User: Which surface of the target does this nanobody cover? The target is a putative Se/S carrier protein-like domain-containing protein from Bacillota.

Target sequence: MLSCVITFPSVYHAFRAKKILRENGILAELIPVPRELSASCEGLAAQVAEHEVDRAVEVLGAKGIAMLQKGVKLIQAY

Starting nanobody: EVQLVESGGGLVQAGGSLRLFCAASGFTVSDYPVAWLRQAPGKRREWVALINDDGETVYADSVKDRFTISRDNAKNTVSLQMNSLKPEDTAIYFCARFTEDNTPLWGQGTQVTVSS

Co-folded model of the target and the binder:
Amino acid sequence: MLSCVITFPSVYHAFRAKKILRENGILAELIPVPRELSASCEGLAAQVAEHEVDRAVEVLGAKGIAMLQKGVKLIQAY
Amino acid sequence: EVQLVESGGGLVQAGGSLRLFCAASGFTVSDYPVAWLRQAPGKRREWVALINDDGETVYADSVKDRFTISRDNAKNTVSLQMNSLKPEDTAIYFCARFTEDNTPLWGQGTQVTVSS
């Protein structure tokens, strides 16, 4: 389902990103950043479908939203 | 002066329930994302739950369907309802307010101990 993540510098970036993606018809679920992707426990990631992740990154970039990791596939998506 | 004060911690048997409260002063809780995090002895602080300024919530997988974060704007508090508690939920629970520059304001924490 949702199998790729985009990570952000802050909680605010993550929520703004989800809103922008929703306005552009892209489903995103916010989750805590998986530990295998970050030593920090304080971040949020946007989880999106693999087939939409390139478009999601493009949309967020056009809106000026800073991103750290731009579409990392989750191996543990069970 | 802005401040968060946690309360409601205590000792509870496994399978039991507990409700934590985070009282804010100096700012309005509905204007910011507010989260609960926890830290067990010898472990890193970890995410539990967050409520955004528009009321949207996020939960760690380990507490999903057992914990509920909510906000009471009249009392200027955020609370965490914890059901079906397990010994691994034992930790100091902190509330935090986040800002746009990602500088969190932390409370002092409240101890939750779950016995078997």
């Amino acid at each position: 389902m949702l199998s790729c993540v985009i990570t952000f510098p802050s909680v605010y970036h993550a929520f703004r990103a989800k809103k922008i993606l929703r306005e552009n018809g892209i489903l995103a679920e916010l989750i805590p950043v998986p530990r295998e992707l970050s030593a920090s426990c304080e971040g949020l990631a946007a989880q999106v479908a693999e087939h939409e992740v390139d478009r999601a990154v493009e949309v967020l970039g056009a809106k000026g939203i800073a991103m750290l990791q731009k579409g990392v596939k989750l191996i543990q998506a069970y | 002066e802005v401040q968060l004060v946690e309360s409601g911690g205590g000792l509870v048997q496994a399978g039991g329930s507990l409700r934590l409260f985070c009282a804010a002063s100096g700012f309005t809780v509905s204007d910011y994302p507010v989260a609960w995090l926890r830290q067990a002895p010898g472990k890193r602080r970890e995410w539990v739950a967050l409520i955004n300024d528009d009321g949207e919530t996020v939960y760690a997988d380990s507490v999903k369907d057992r914990f509920t974060i909510s906000r009471d704007n009249a009392k200027n508090t955020v609370s965490l309802q914890m059901n079906s508690l397990k010994p691994e939920d034992t930790a100091i629970y902190f509330c935090a307010r986040f800002t746009e520059d990602n500088t969190p304001l932390w409370g002092q924490g409240t101890q939750v101990t779950v016995s078997s």

Model: It covers a largely hydrophobic patch formed by the target's helical Val11, Tyr12 and Phe15 and strand residues Leu30, Pro32 and Leu44, with Glu42 on an adjoining loop. Numbering runs sequentially along each chain, without an antibody scheme. All structures and binding outcomes here are predictions, with no measurements behind them.

User: Binder Phe98, in CDR3, rests against target Val11. Characterise the effect of Phe98Val on binding.

Model: Unfavourable: predicted binding suffers, so the starting design remains the incumbent, the best so far. No reliable pose emerges, but valine may be too short to reach target Val11.

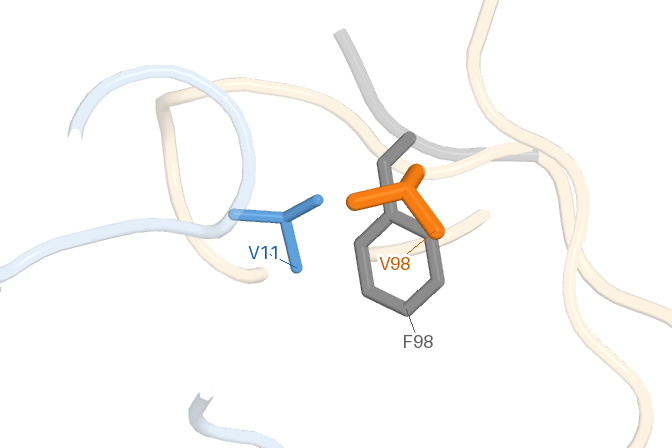
Phe98Val beside target Val11, with the old side chain gray, the new one orange and target residues blue. Each close-up shows one of several predicted models, with close polar atoms joined by dashes; the text goes by what most predictions agree on, which may be fewer bonds.

User: Binder Asp54 has no stable contact, while Glu100 lies against target Tyr12. Does Asp54Glu/Glu100Arg help or hurt?

Model: Neither, by prediction, and the incumbent stays. Arg100 also lies against target Tyr12, suggesting that either charge can serve there. Binder Glu56 loses its salt bridge to target Lys18.

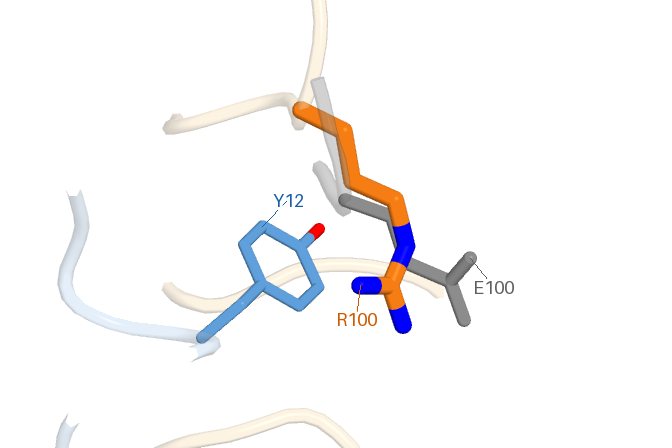
Glu100Arg with target Tyr12.

User: Binder Pro33 touches target Val11 and Tyr12, Phe98 touches that same valine, and Pro104 has no steady partner. What does Pro33Tyr/Phe98Met/Pro104His do to affinity?

Model: It raises predicted affinity, and this becomes the incumbent. Tyr33 keeps proline's contacts and adds target Phe15, Met98 still meets target Val11, and both make backbone hydrogen bonds to target Tyr12. His104 hydrogen-bonds to target Glu42. Elsewhere, binder Glu100 gains a salt bridge to target Arg16, while binder Glu56 loses its bridge. Fuller coverage of the helix plausibly helps, though no single mutation can take the credit.

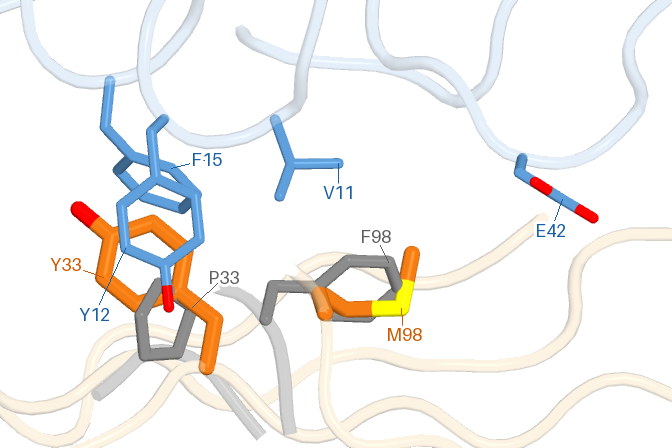
Pro33Tyr/Phe98Met with target Val11, Tyr12, Phe15 and Glu42.

User: Binder Val58, in CDR2, nestles among target Phe15, Leu30 and Leu44. Sort Val58Met into stronger binder, weaker binder or no change.

Model: A much weaker binder, as modelled, so it is dropped. It cannot be placed with confidence. Methionine is hydrophobic too, so its extra length may be the trouble in a snug site.

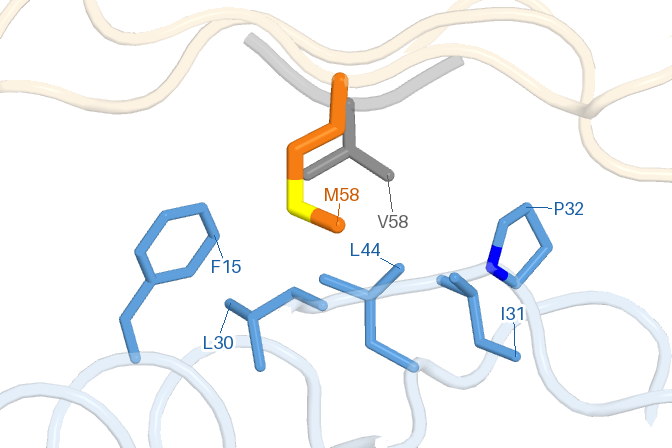
Val58Met with target Phe15, Leu30, Ile31, Pro32 and Leu44.

User: Binder Tyr32 grazes target Tyr12, and Leu50 presses against target Val11 and Phe15. Tell me whether Tyr32Phe/Leu50Lys affects binding.

Model: It seems to: predicted binding weakens greatly, and the incumbent holds. There is no dependable pose. Burying lysine's charge against nonpolar side chains is the likelier cost, although this round does not separate the mutations.

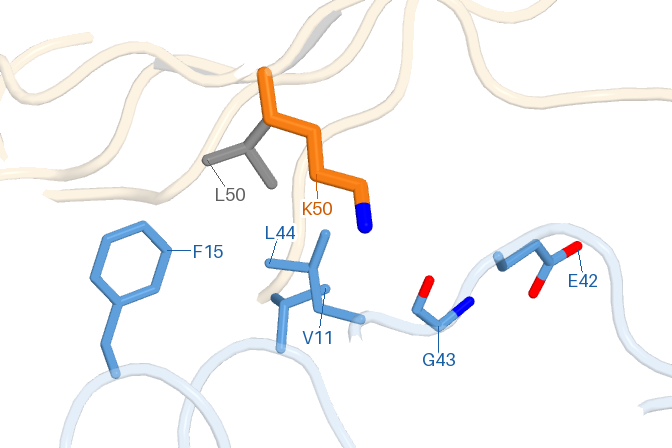
Leu50Lys with target Val11, Phe15, Glu42, Gly43 and Leu44.

User: Binder Tyr59 only brushes target Pro32, while His104 hydrogen-bonds to target Glu42. How would you characterise Tyr59Phe/His104Trp?

Model: Very unfavourable: computed binding suffers badly, and neither mutation is kept. The pose is uncertain. Bulky tryptophan might disturb the fit around target Glu42, but removing the hydroxyl of binder Tyr59 could also matter.

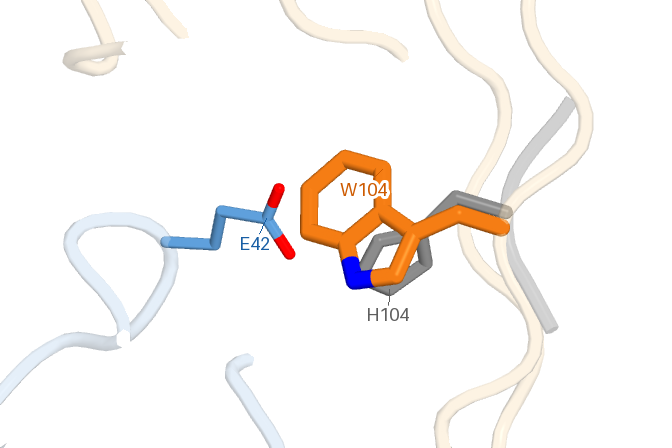
His104Trp with target Glu42.

User: Binder Tyr33, in CDR1, spans target Val11, Tyr12 and Phe15. Does Tyr33Leu help or hurt?

Model: It hurts predicted binding severely, so tyrosine stays. No trustworthy pose results. Leucine offers hydrophobicity without a broad, flat ring, which suggests that shape matters beside the target's aromatic side chains.

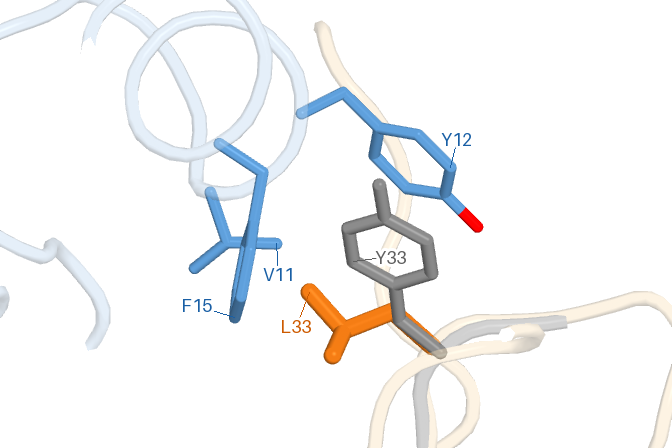
Tyr33Leu with target Val11, Tyr12 and Phe15.

User: Binder Tyr32 skims target Tyr12, and Glu100 contacts target Tyr12 and His13 while pairing with Arg16. What does Tyr32Val/Glu100Arg do to affinity?

Model: It raises expected affinity, and both mutations carry forward. Val32 still only skims target Tyr12, and Arg100 leans on that tyrosine but gives up glutamate's other contacts, so the contacts don't explain the gain. Glu100Arg was earlier part of a neutral pair, so the benefit may depend on Val32 or the changed background.

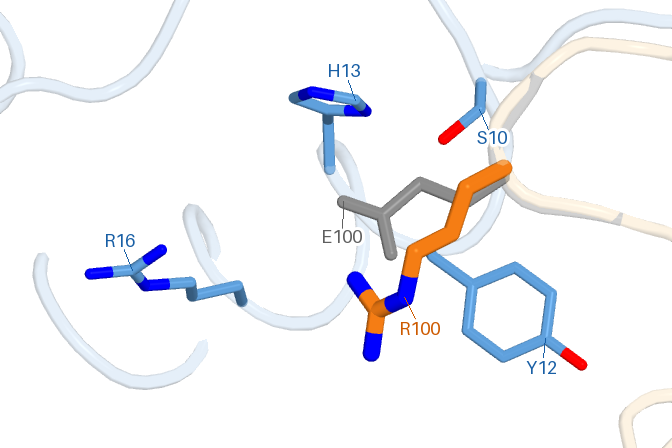
Glu100Arg with target Ser10, Tyr12, His13 and Arg16.

User: Binder Tyr33, Glu56 and Val58 all touch target Phe15, with the valine also reaching the target's strands. Is Tyr33Arg/Glu56Asn/Val58Pro a stronger binder, a weaker one or unchanged?

Model: Far weaker in the prediction, and it is set aside. With no credible pose, I can only infer causes: arginine brings charge to a hydrophobic patch, and proline may distort the binder's backbone.

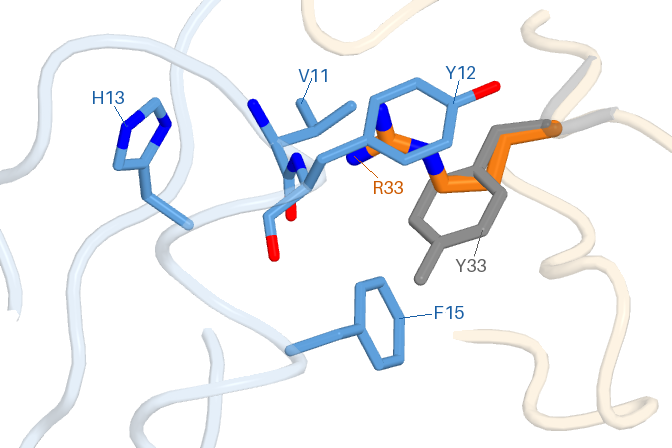
Tyr33Arg with target Val11, Tyr12, His13 and Phe15.

User: In the incumbent, binder Asn102 hydrogen-bonds to the backbone of target Pro9. Does Asn102Ile affect binding?

Model: It appears to: modelled binding weakens sharply, so asparagine stays. Ile102 makes only glancing contact with target Glu42. Its side chain cannot form hydrogen bonds, and losing that polar link probably accounts for the drop.

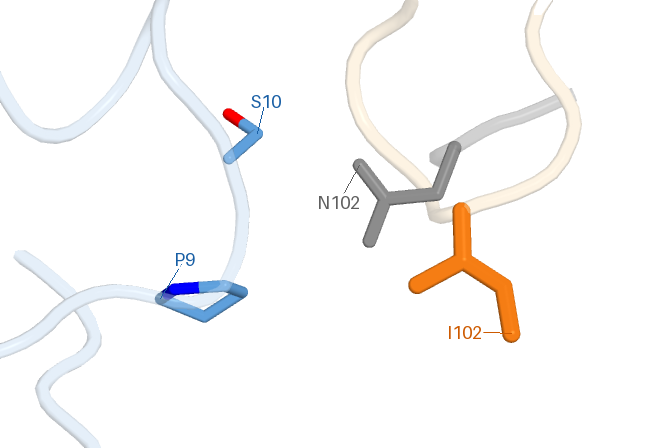
Asn102Ile with target Pro9 and Ser10.

User: Binder Tyr33 and Met98 both engage target Val11 and Tyr12, and His104 now rests against target Glu42. Characterise Tyr33Met/Met98Thr/His104Arg.

Model: Strongly unfavourable: predicted binding suffers, and the incumbent is unchanged. The variant finds no convincing placement. Losing the ring at binder position 33 and shortening 98 may uncover the target helix, though arginine could contribute too.

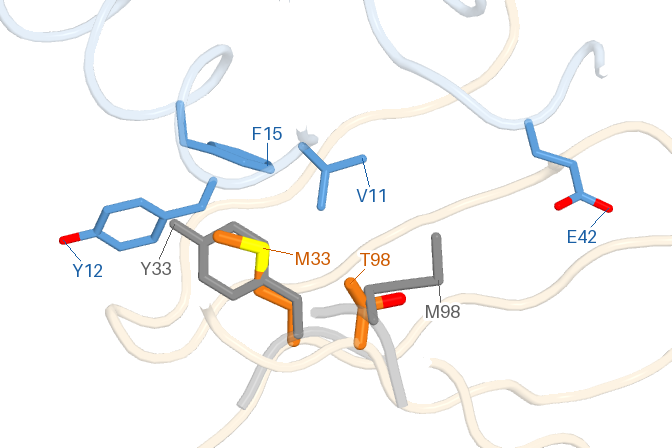
Tyr33Met/Met98Thr with target Val11, Tyr12, Phe15 and Glu42.

User: Binder Val58 sits among target Phe15, Leu30 and Leu44, and Asn102 bonds to target Pro9. Does Val58Asp/Asn102Thr help or hurt?

Model: It is predicted to hurt greatly and is discarded. The pose shifts: Asp58 pairs with target Lys18, Thr102 meets target Ser10, and binder Asp54 and Glu56 form salt bridges with target Lys19 and Arg22. Binder Tyr33 and Trp47 lose target Val11, and the former also loses its hydrogen bond. The new charge pairs apparently cannot replace the original hydrophobic fit.

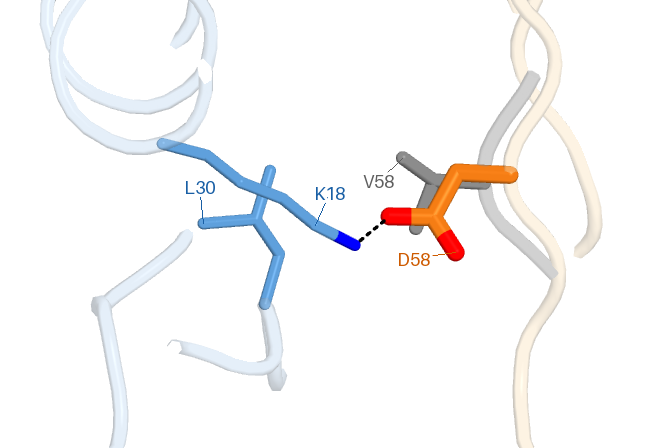
Val58Asp with target Lys18 and Leu30.

User: Binder Asp54 has no lasting contact in the incumbent. What does Asp54Glu alone do to affinity?

Model: It leaves computed affinity about the same and is not adopted. Glu54 finds no steady partner either, as one might expect from a slightly longer side chain of the same charge away from the target.

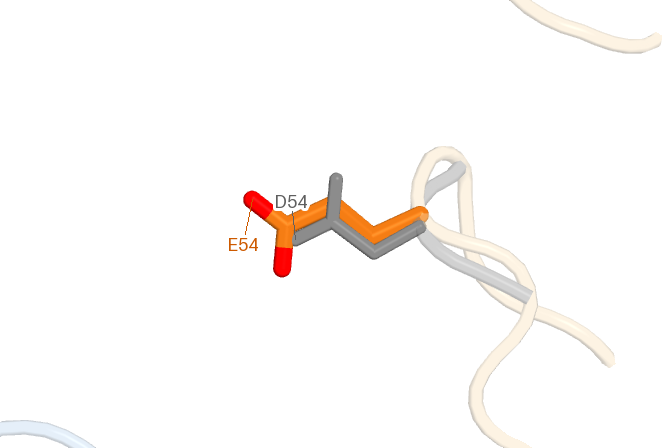
Asp54Glu, with no target residue near enough to draw.

User: Binder Thr103 also lacks a stable target contact. Which bin does Thr103Asn fall into: stronger, weaker or no change?

Model: Stronger, as predicted, making it the new incumbent. Asn103 has no steady contact itself, although binder Val58 now reaches target Pro32. An indirect effect through CDR3's shape is possible, but the local contacts offer no explanation.

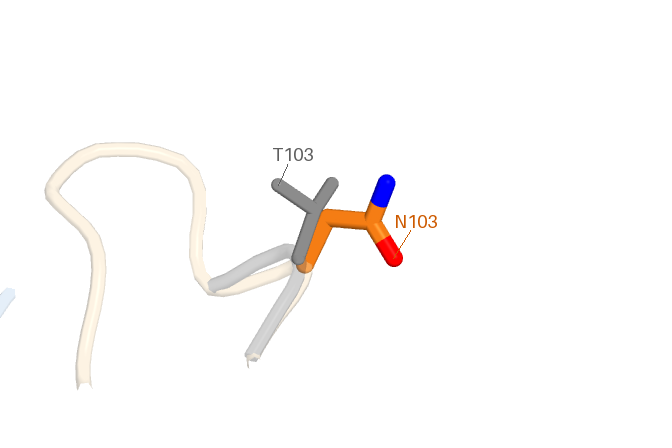
Thr103Asn, with no target residue near enough to draw.

User: Binder Tyr33 covers the target helix, Val58 touches target Phe15, Leu30, Ile31, Pro32 and Leu44, and Asn102 bonds to target Pro9. Tell me whether Tyr33Val/Val58Ile/Asn102Ile affects binding.

Model: It seems to: expected binding weakens greatly, and the incumbent stands. Val33 keeps tyrosine's partners, but Ile58 loses target Ile31 and Pro32, and Ile102 holds nothing steadily. Binder Arg45 and Glu46 lose salt bridges to target Glu42 and Arg35. Asn102Ile was very costly alone, so it may explain much of this round.

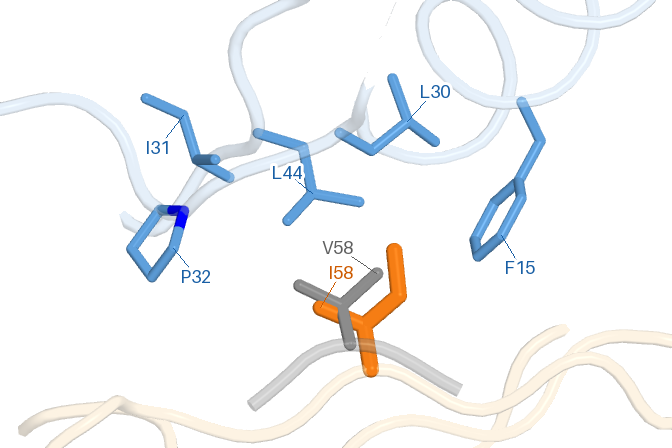
Val58Ile with target Phe15, Leu30, Ile31, Pro32 and Leu44.

User: Binder Tyr33 contacts target Val11, Tyr12 and Phe15, with a backbone hydrogen bond to Tyr12. Characterise the effect of Tyr33Ala.

Model: Unfavourable: predicted binding suffers heavily, so tyrosine is retained. Ala33 keeps the hydrogen bond and contact with target Tyr12 but loses Val11 and Phe15. Binder Trp47 also slips off target Val11, while binder Glu56 regains its bridge to target Lys18. The ring probably supplies packing that the hydrogen bond cannot make up for.

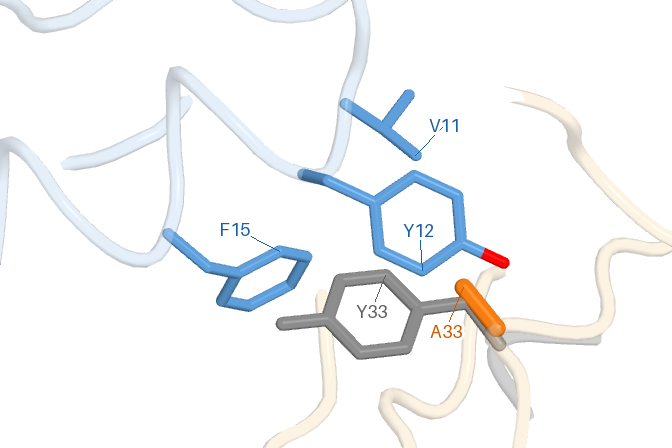
Tyr33Ala with target Val11, Tyr12 and Phe15.

User: Which design comes out best overall?

Model: The one carrying Tyr32Val/Pro33Tyr/Phe98Met/Glu100Arg/Thr103Asn/Pro104His. It is predicted to bind far better than the start, with moderate confidence in its modelled interface.

Final nanobody: EVQLVESGGGLVQAGGSLRLFCAASGFTVSDVYVAWLRQAPGKRREWVALINDDGETVYADSVKDRFTISRDNAKNTVSLQMNSLKPEDTAIYFCARMTRDNNHLWGQGTQVTVSS

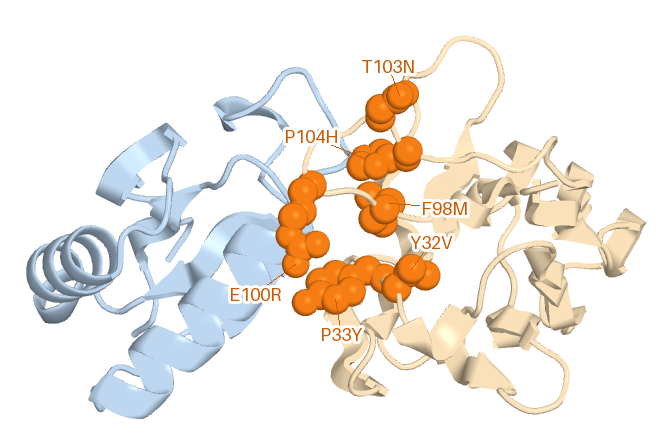
The whole final complex, with the target pale blue, the binder pale orange and side chains that differ from the start as orange spheres.

User: What does this target want from a binder?

Model: The predictions favour closely fitted hydrophobic cover over its helix and strands. On the binder, that means tyrosine at 33, where leucine and alanine each fall well short, and compact valine at 58, where methionine does likewise. Binder Trp47 and Leu50 complete the patch, along with a side chain at 98 long enough to reach target Val11, such as methionine.

Around the edge, they favour binder Asn102 for its hydrogen bond to the target backbone. The best design also has framework salt bridges to target Glu42 and Arg35, though these are not tested directly. Binder Asn103 helps for unclear reasons, and Val32, Arg100 and His104 are supported only in combination.

They argue against shrinking binder position 33, lengthening 58 or making 102 nonpolar. Charges at 33, 50 or 58 also look best avoided, although each comes with other mutations, and extra salt bridges at the rim do not appear to compensate for lost central packing.